Side-chain substitutions in a minibinder against SpoU

The target is SpoU, a tRNA/rRNA methyltransferase from the Patescibacteria group, and the sequence here may be one domain of it. The site is a surface of helices and neighboring loops that mixes hydrophobic and charged side chains.

Target sequence: MNKNNKLKVLILPNIRSAINVGAIFRTADALGIDMVYLVGVTPRPTDKFGRIQKDIKKSALGAEEFVKWEYKEKLLPLLNKLRKDNYFIVAIEQGKNSKDYRKIKIKEKTAFILGEEVYGIKENILDKCDAIAEIPMHGKKESLNVSVACGVALFRMMYL

The binder has 63 residues and meets this site mainly through two helices.

Starting sequence: DESGLSPKAQRLFARLISNTMQGGRSERAFAAGDISEDELDRRVIQGADDAIATIRAALEELQ

This is the structural model for those sequences.
């Protein structure tokens, strides 16, 4: 399949678990994600001093070398740039104003935002999103969990 | 729901959901002190292996 006119990027703001970041890299690789943005306190495969994050290396099993990634200090400037670049911006988040992820039609250039489990995605960030996608869950705690959401939501939205 | 998918694609999607839910359970077990960090790491890696195999099979089915 020719992907030259399709770009899918994944944004990980303030994810705390390096093990989950590495697992997300593997899922991103399998799904054909073109870029992973690691934002704020999210652990990165190699820090600014060149030190390898061992937990990411352990869980990513090399995927962090095949999927392009960049570190960004702040989320809002990144979103502003992606919007100027005509990305459709989708937050994966449970809450008010969210829609069932199966009803959202993404575009050829799409950026997905996964929020960290405890604080989710702030309202001023959600206001900059074109869609807020919710995975219907049956559990007692419905907060976004990146290891729960990534494979299901992205596969469904990108390919179905 | 998943109407319009072949039965095989539906089973693969359901398996992906199940694998993802197991990952969430492992994280909660670690946070509760029920498993060690080493056991969590092992489960995360195993879950990623299973998810990748399932994703690749599902993508092949859609071709």
């Amino acid at each position: 399949m020719n992907k030259n006119n399709k770009l899918k990027v994944l944004i990980l703001p303030n994810i705390r678990s390096a093990i989950n970041v590495g697992a997300i890299f593997r899922t991103a690789d399998a799904l054909g994600i073109d870029m992973v943005y690691l934002v704020g306190v999210t652990p990165r495969p190699t820090d600014k001093f060149g030190r390898i994050q061992k937990d990411i290396k352990k869980s990513a099993l090399g995927a962090e070398e095949f999927v392009k990634w960049e570190y960004k200090e702040k989320l809002l400037p990144l979103l502003n740039k992606l919007r100027k670049d005509n990305y459709f911006i989708v937050a994966i988040e449970q809450g008010k104003n969210s829609k069932d992820y199966r009803k959202i039609k993404i575009k050829e250039k799409t950026a997905f935002i996964l929020g960290e489990e405890v604080y989710g995605i702030k309202e001023n960030i959600l206001d900059k999103c074109d869609a807020i996608a919710e995975i219907p869950m049956h559990g007692k705690k419905e907060s976004l969990n990146v290891s729960v959401a990534c494979g299901v939501a992205l596969f469904r939205m990108m390919y179905l | 729901d998943e109407s319009g998918l072949s039965p095989k694609a539906q089973r693969l999607f359901a398996r992906l959901i199940s694998n993802t839910m197991q990952g969430g359970r492992s994280e909660r077990a670690f946070a509760a002190g029920d498993i060690s960090e080493d056991e969590l790491d092992r489960r995360v890696i195993q879950g990623a292996d299973d998810a990748i195999a399932t994703i690749r099979a599902a993508l092949e089915e859609l071709q």

All structures and outcomes here are computed, and none is confirmed by experiment. Every substitution is in the binder, and each mutant is made from and compared with the parent sequence, meaning the best design so far.

1. Q: What happens when we change isoleucine 55 to alanine in the second helix?
A: The mutant is predicted to bind worse. Ile55 rests against target Leu31, and with alanine the model cannot place the binder confidently. A larger hydrophobic side chain probably helps seat this helix, and the parent sequence stays.

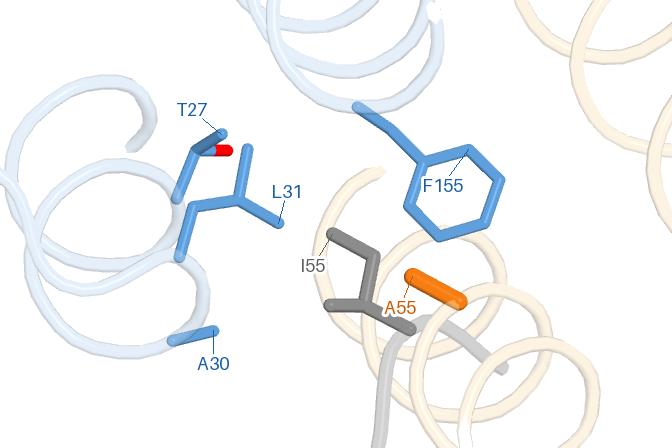
Isoleucine 55 to alanine near target Leu31 and Phe155, with the old side chain gray, the new one orange and target residues blue. These views use one predicted model apiece and draw its polar contacts as dashes; a bond that most other predictions lack is treated as absent in the text.

2. Q: What about glutamate 2 to aspartate, valine 44 to isoleucine and leucine 59 to phenylalanine together?
A: This is computed to be strongly favorable, and it becomes the parent sequence. In the binder's opening loop, Asp2 forms salt bridges with target Arg102 and Arg156, which glutamate only grazes. In the second helix, Ile44 keeps the contact with target Ile19, while Phe59 adds target Leu31 to Phe155 and Tyr159. The ring plausibly fills this hydrophobic patch better, though the three substitutions share the credit.

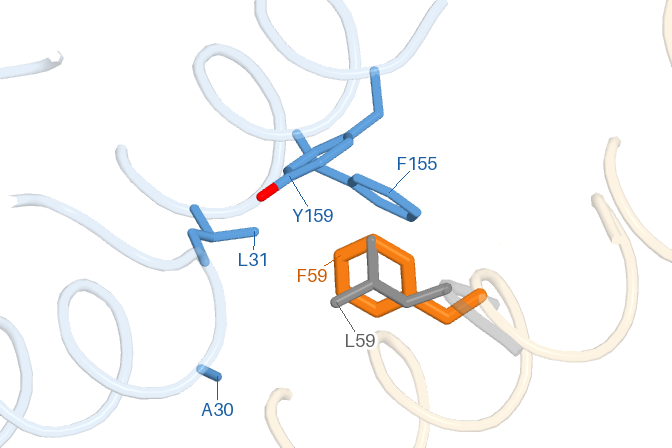
Leucine 59 to phenylalanine among target Leu31, Phe155 and Tyr159.

3. Q: Suppose we change glycine 23 to asparagine, isoleucine 44 to leucine and phenylalanine 59 to valine?
A: The set is predicted to destabilize the complex greatly. Asn23, in the first helix, settles against target Asn145, and Leu44 still meets target Ile19, but Val59 falls short of target Leu31. The missing ring is a reasonable suspect, although its effect is not isolated.

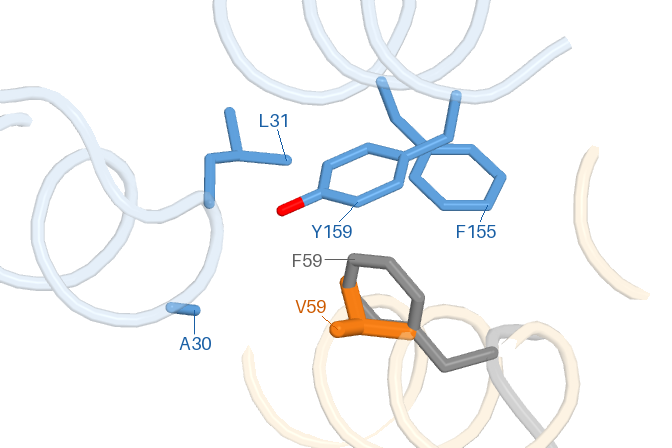
Phenylalanine 59 to valine beside target Leu31, Phe155 and Tyr159.

4. Q: How does phenylalanine 13 to methionine fare in the first helix?
A: It is far less likely to bind, by the model. Phe13 lies against target Phe155, Arg156 and Leu160, and methionine loses the arginine. A flexible chain seems a poor replacement for a broad, flat ring here.

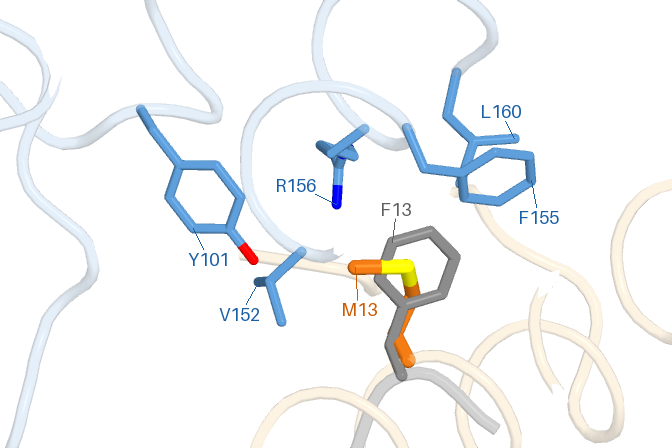
Phenylalanine 13 to methionine near target Phe155, Arg156 and Leu160.

5. Q: Farther along that helix, what does asparagine 19 to arginine do?
A: The substitution is computed to be unfavorable. Asn19 touches target Val148, whereas arginine finds no lasting partner. A long, charged side chain probably suits that nonpolar neighbor poorly.

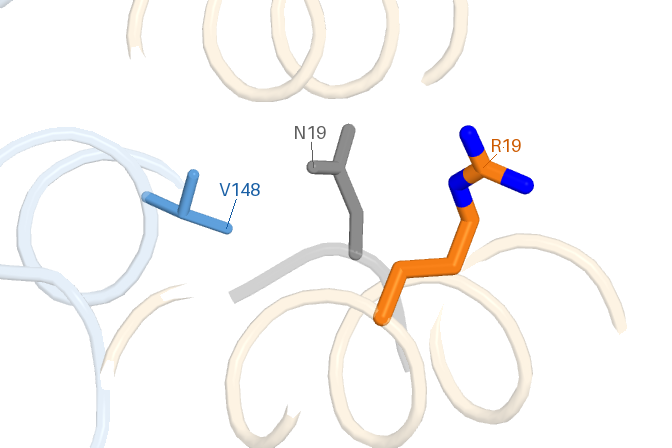
Asparagine 19 to arginine beside target Val148.

6. Q: And isoleucine 45 to glutamate, in the second helix?
A: Predicted binding is about the same, so the parent sequence stays. Isoleucine contacts target Lys58 and Ser59, while glutamate gives up the serine and makes a salt bridge with the lysine. The gain and the loss may cancel.

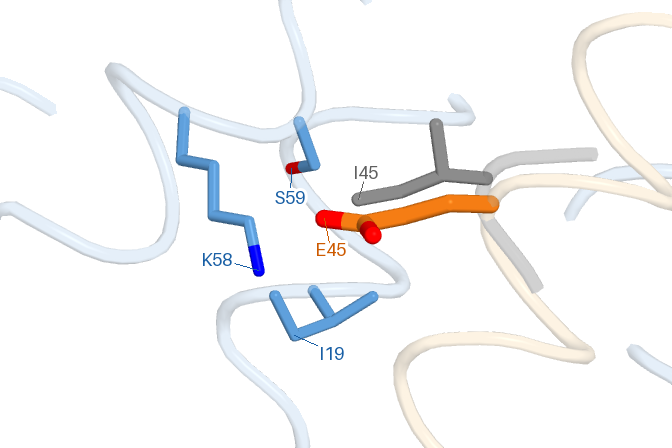
Isoleucine 45 to glutamate near target Lys58 and Ser59.

7. Q: What follows from phenylalanine 13 to methionine, asparagine 19 to isoleucine and phenylalanine 59 to leucine?
A: The mutant is predicted to bind worse. Ile19 holds on to target Val148, but Met13 loses target Arg156 and Leu59 loses target Leu31. The penalty is smaller than for Met13 alone, a reminder that effects in a combination are hard to apportion.

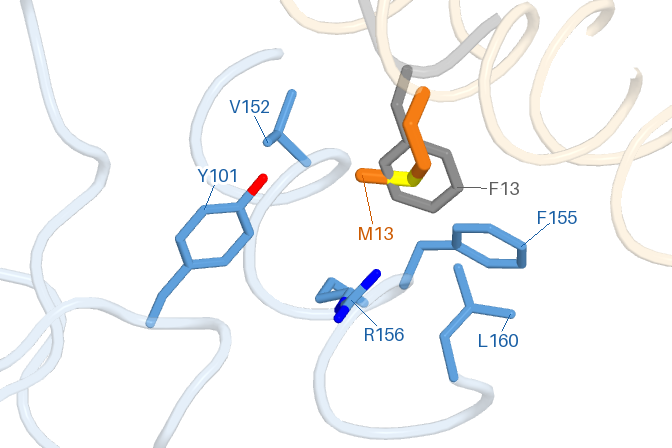
Phenylalanine 13 to methionine, with target Phe155, Arg156 and Leu160.

8. Q: What do we expect from alanine 48 to arginine in the second helix?
A: It is computed to be strongly unfavorable. Ala48 lightly brushes target Ala23 and Arg26, and with arginine no reliable arrangement of the complex emerges. There is probably too little room, and the positive charge of target Arg26 may add repulsion.

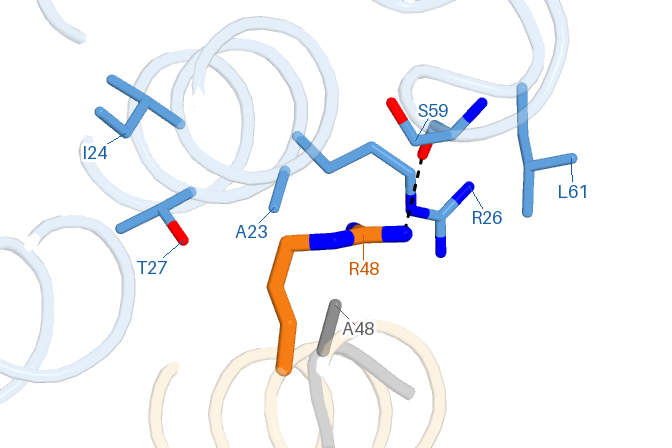
Alanine 48 to arginine near target Ala23, Arg26 and Thr27.

9. Q: How about asparagine 19 to lysine?
A: By the model, this mutant is less likely to bind. Like arginine, lysine leaves target Val148 without gaining a stable contact, which strengthens the inference that long, positive side chains do not suit this position.

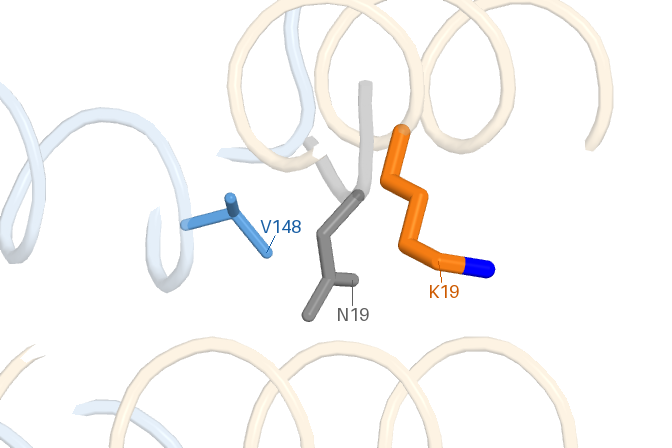
Asparagine 19 to lysine beside target Val148.

10. Q: Near the end of the second helix, what does alanine 58 to methionine do?
A: It is predicted to destabilize the complex. Either side chain touches target Phe155, but in the mutant binder Phe13 loses that residue, and binder Thr20 loses hydrogen bonds to the target backbone. The extra bulk may shift how the first helix sits.

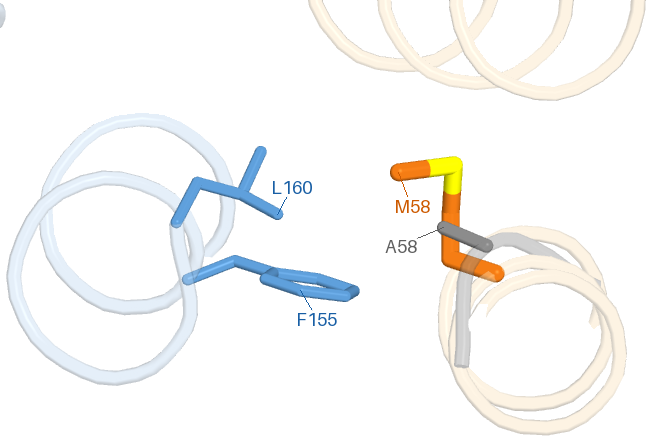
Alanine 58 to methionine near target Phe155 and Leu160.

11. Q: What if we combine isoleucine 17 to valine, aspartate 49 to alanine and leucine 62 to valine?
A: The mutant is predicted to bind much worse. In the first helix, Val17 loses a faint contact with target Tyr101. In the second, Ala49 cannot keep the salt bridge to target Arg26, and Val62 retains target Leu160 but loses Phe155. Any of these shortened side chains could contribute.

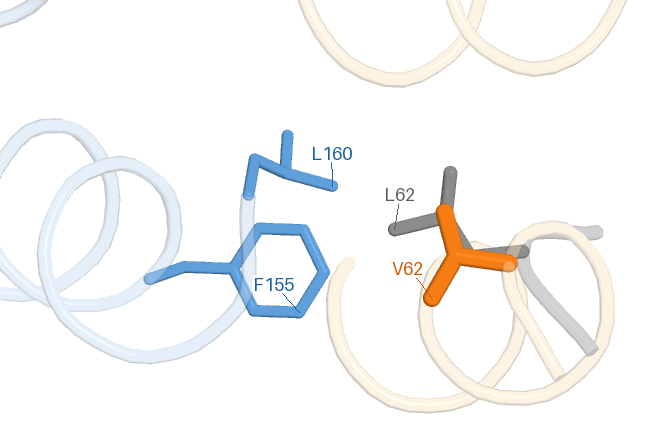
Leucine 62 to valine near target Phe155 and Leu160.

12. Q: What comes of threonine 20 to alanine in the first helix?
A: It is predicted to stabilize the complex, and this mutant becomes the parent sequence. The threonine side chain's hydrogen bonds to the backbone of target Asn145 and Ala149 disappear. Alanine keeps the main-chain hydrogen bond to target Asn145 and the contact with Val148, and adds target Leu144. Binder Leu16 and Ile17 also gain target Val152 and Ile135, respectively. Closer nonpolar packing appears to outweigh the hydroxyl's bonds.

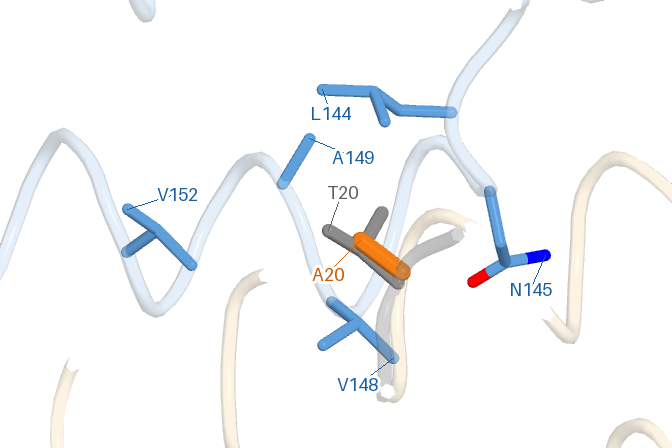
Threonine 20 to alanine among target Leu144, Asn145, Val148 and Ala149.

13. Q: How do phenylalanine 13 to valine, leucine 16 to tyrosine and phenylalanine 59 to serine fare together?
A: They are computed to be highly unfavorable. Tyr16, in the first helix, extends from target Val152 to Val148 and Gly151. However, Val13 loses target Phe155, Arg156 and Leu160, and Ser59 only skims target Phe155. Removing both phenylalanine rings probably costs more than tyrosine can repay.

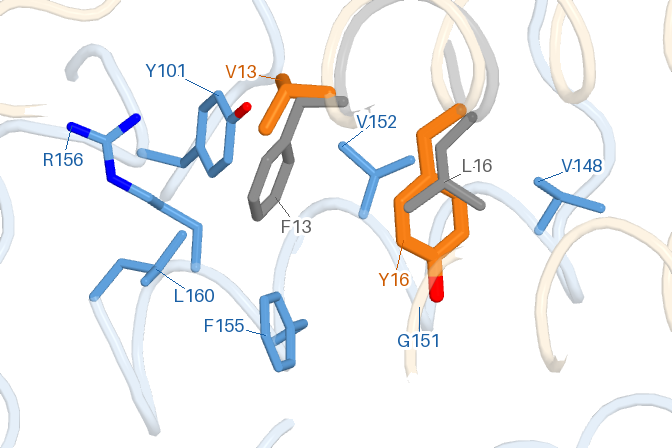
Leucine 16 to tyrosine and phenylalanine 13 to valine near target Val148, Val152 and Phe155.

14. Q: What does arginine 28 to glutamate, a charge reversal in the first helix, do?
A: It is computed to be roughly neutral and is not kept. Both side chains form a hydrogen bond with target Ser143, so the sign of the charge seems to matter little.

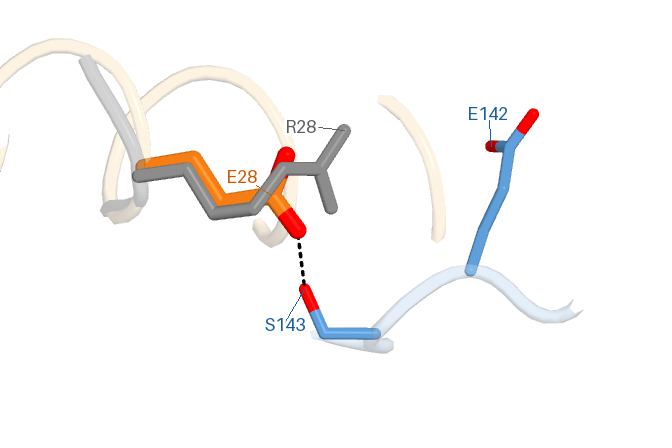
Arginine 28 to glutamate near target Glu142 and Ser143.

15. Q: Suppose we change leucine 16 to arginine, isoleucine 17 to valine and alanine 51 to valine?
A: The model makes this mutant far less likely to bind. Arg16 leaves target Val152 and finds no steady replacement, Val17 loses target Ile135, and Val51, in the second helix, trades target Val148 for Gly151. Together they appear to disrupt the hydrophobic middle of the interface.

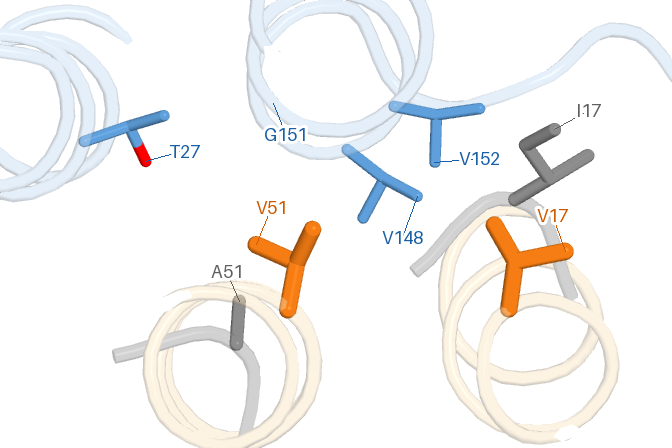
Isoleucine 17 to valine and alanine 51 to valine near target Val148, Gly151 and Val152, with the old binder laid onto the new pose.

16. Q: What about isoleucine 45 to leucine?
A: Predicted binding hardly moves, and isoleucine stays. Both isomers touch target Ile19, Lys58 and Ser59, suggesting that their branching is unimportant here.

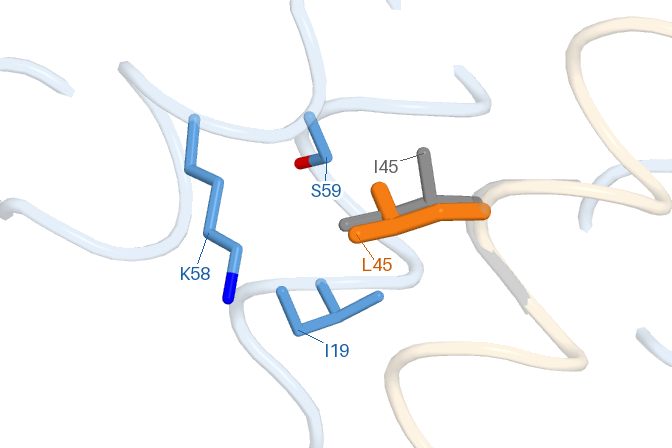
Isoleucine 45 to leucine near target Ile19, Lys58 and Ser59.

17. Q: How does methionine 21 to arginine fare in the first helix?
A: The complex is predicted to be about as stable, so methionine stays. Arginine preserves the contacts with target Met137 and Leu144, adding hydrogen bonds to the backbone of target His138 and Lys140 and a salt bridge to target Glu142. The cost of taking these polar groups out of water may offset the new bonds.

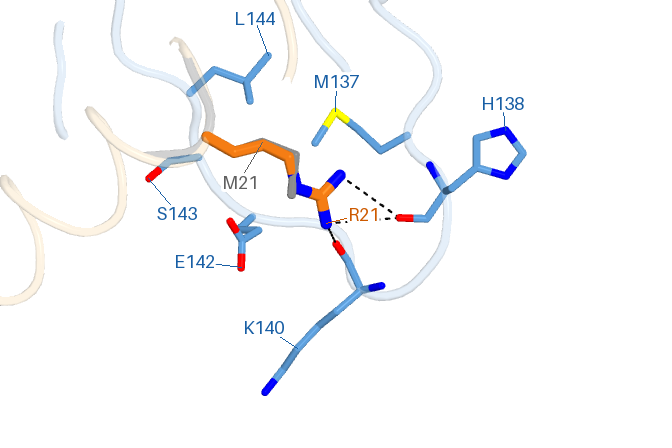
Methionine 21 to arginine near target Met137, His138, Lys140 and Glu142.

18. Q: And methionine 21 to arginine with isoleucine 55 to leucine and alanine 58 to methionine?
A: The combination is computed to be about neutral and is not carried forward. Arg21 repeats its contacts, Leu55 adds target Gly151 to Phe155, and Met58 still touches target Phe155. Met58 alone is computed to be unfavorable in the earlier parent sequence, and the contacts do not establish why it is tolerated here.

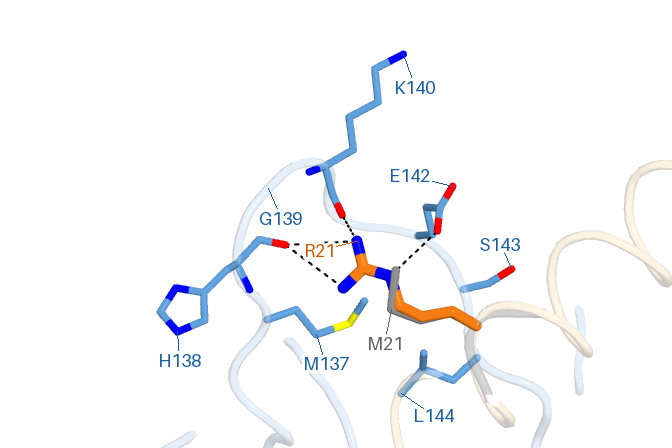
Methionine 21 to arginine, with target Met137, Glu142 and Leu144.

19. Q: What happens with aspartate 49 to threonine?
A: The mutant is predicted to bind about equally well, and aspartate stays. A hydrogen bond replaces the salt bridge with target Arg26, so an uncharged polar partner seems sufficient.

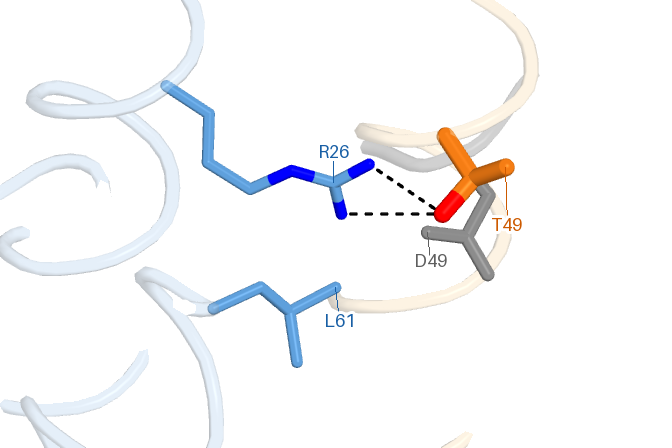
Aspartate 49 to threonine near target Arg26 and Leu61.

The best design overall is mutant 12, which is predicted to bind far better than the start and has a confidently modelled interface. It carries glutamate 2 to aspartate, threonine 20 to alanine, valine 44 to isoleucine and leucine 59 to phenylalanine.

Final sequence: DDSGLSPKAQRLFARLISNAMQGGRSERAFAAGDISEDELDRRIIQGADDAIATIRAAFEELQ

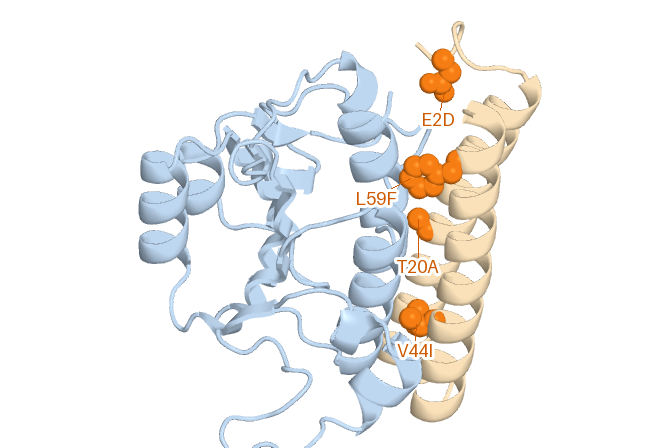
The whole final complex, with the target pale blue, the binder pale orange and the side chains that differ from the start as orange spheres.

What, then, does this target want? The predictions favor a hydrophobic binder face with aromatic rings at positions 13 and 59, around target Phe155. The case for Phe13 rests on a single substitution, and that for Phe59 on combinations. They also favor alanine at binder positions 20 and 48, a sizable aliphatic side chain at 55, and asparagine over arginine or lysine at 19. Combined substitutions give less direct support for keeping binder Leu16, Ile17, Ile44, Ala51 and Leu62, along with Asp2 facing target Arg102 and Arg156.

Binder positions 21, 28, 45 and 49 tolerate the alternatives tried singly, with either aspartate or threonine at 49 partnering target Arg26, and extra salt bridges at 21 or 45 bring no predicted gain. The predictions argue against removing the rings, trimming position 55 to alanine, and placing long, positive side chains at 19 or 48.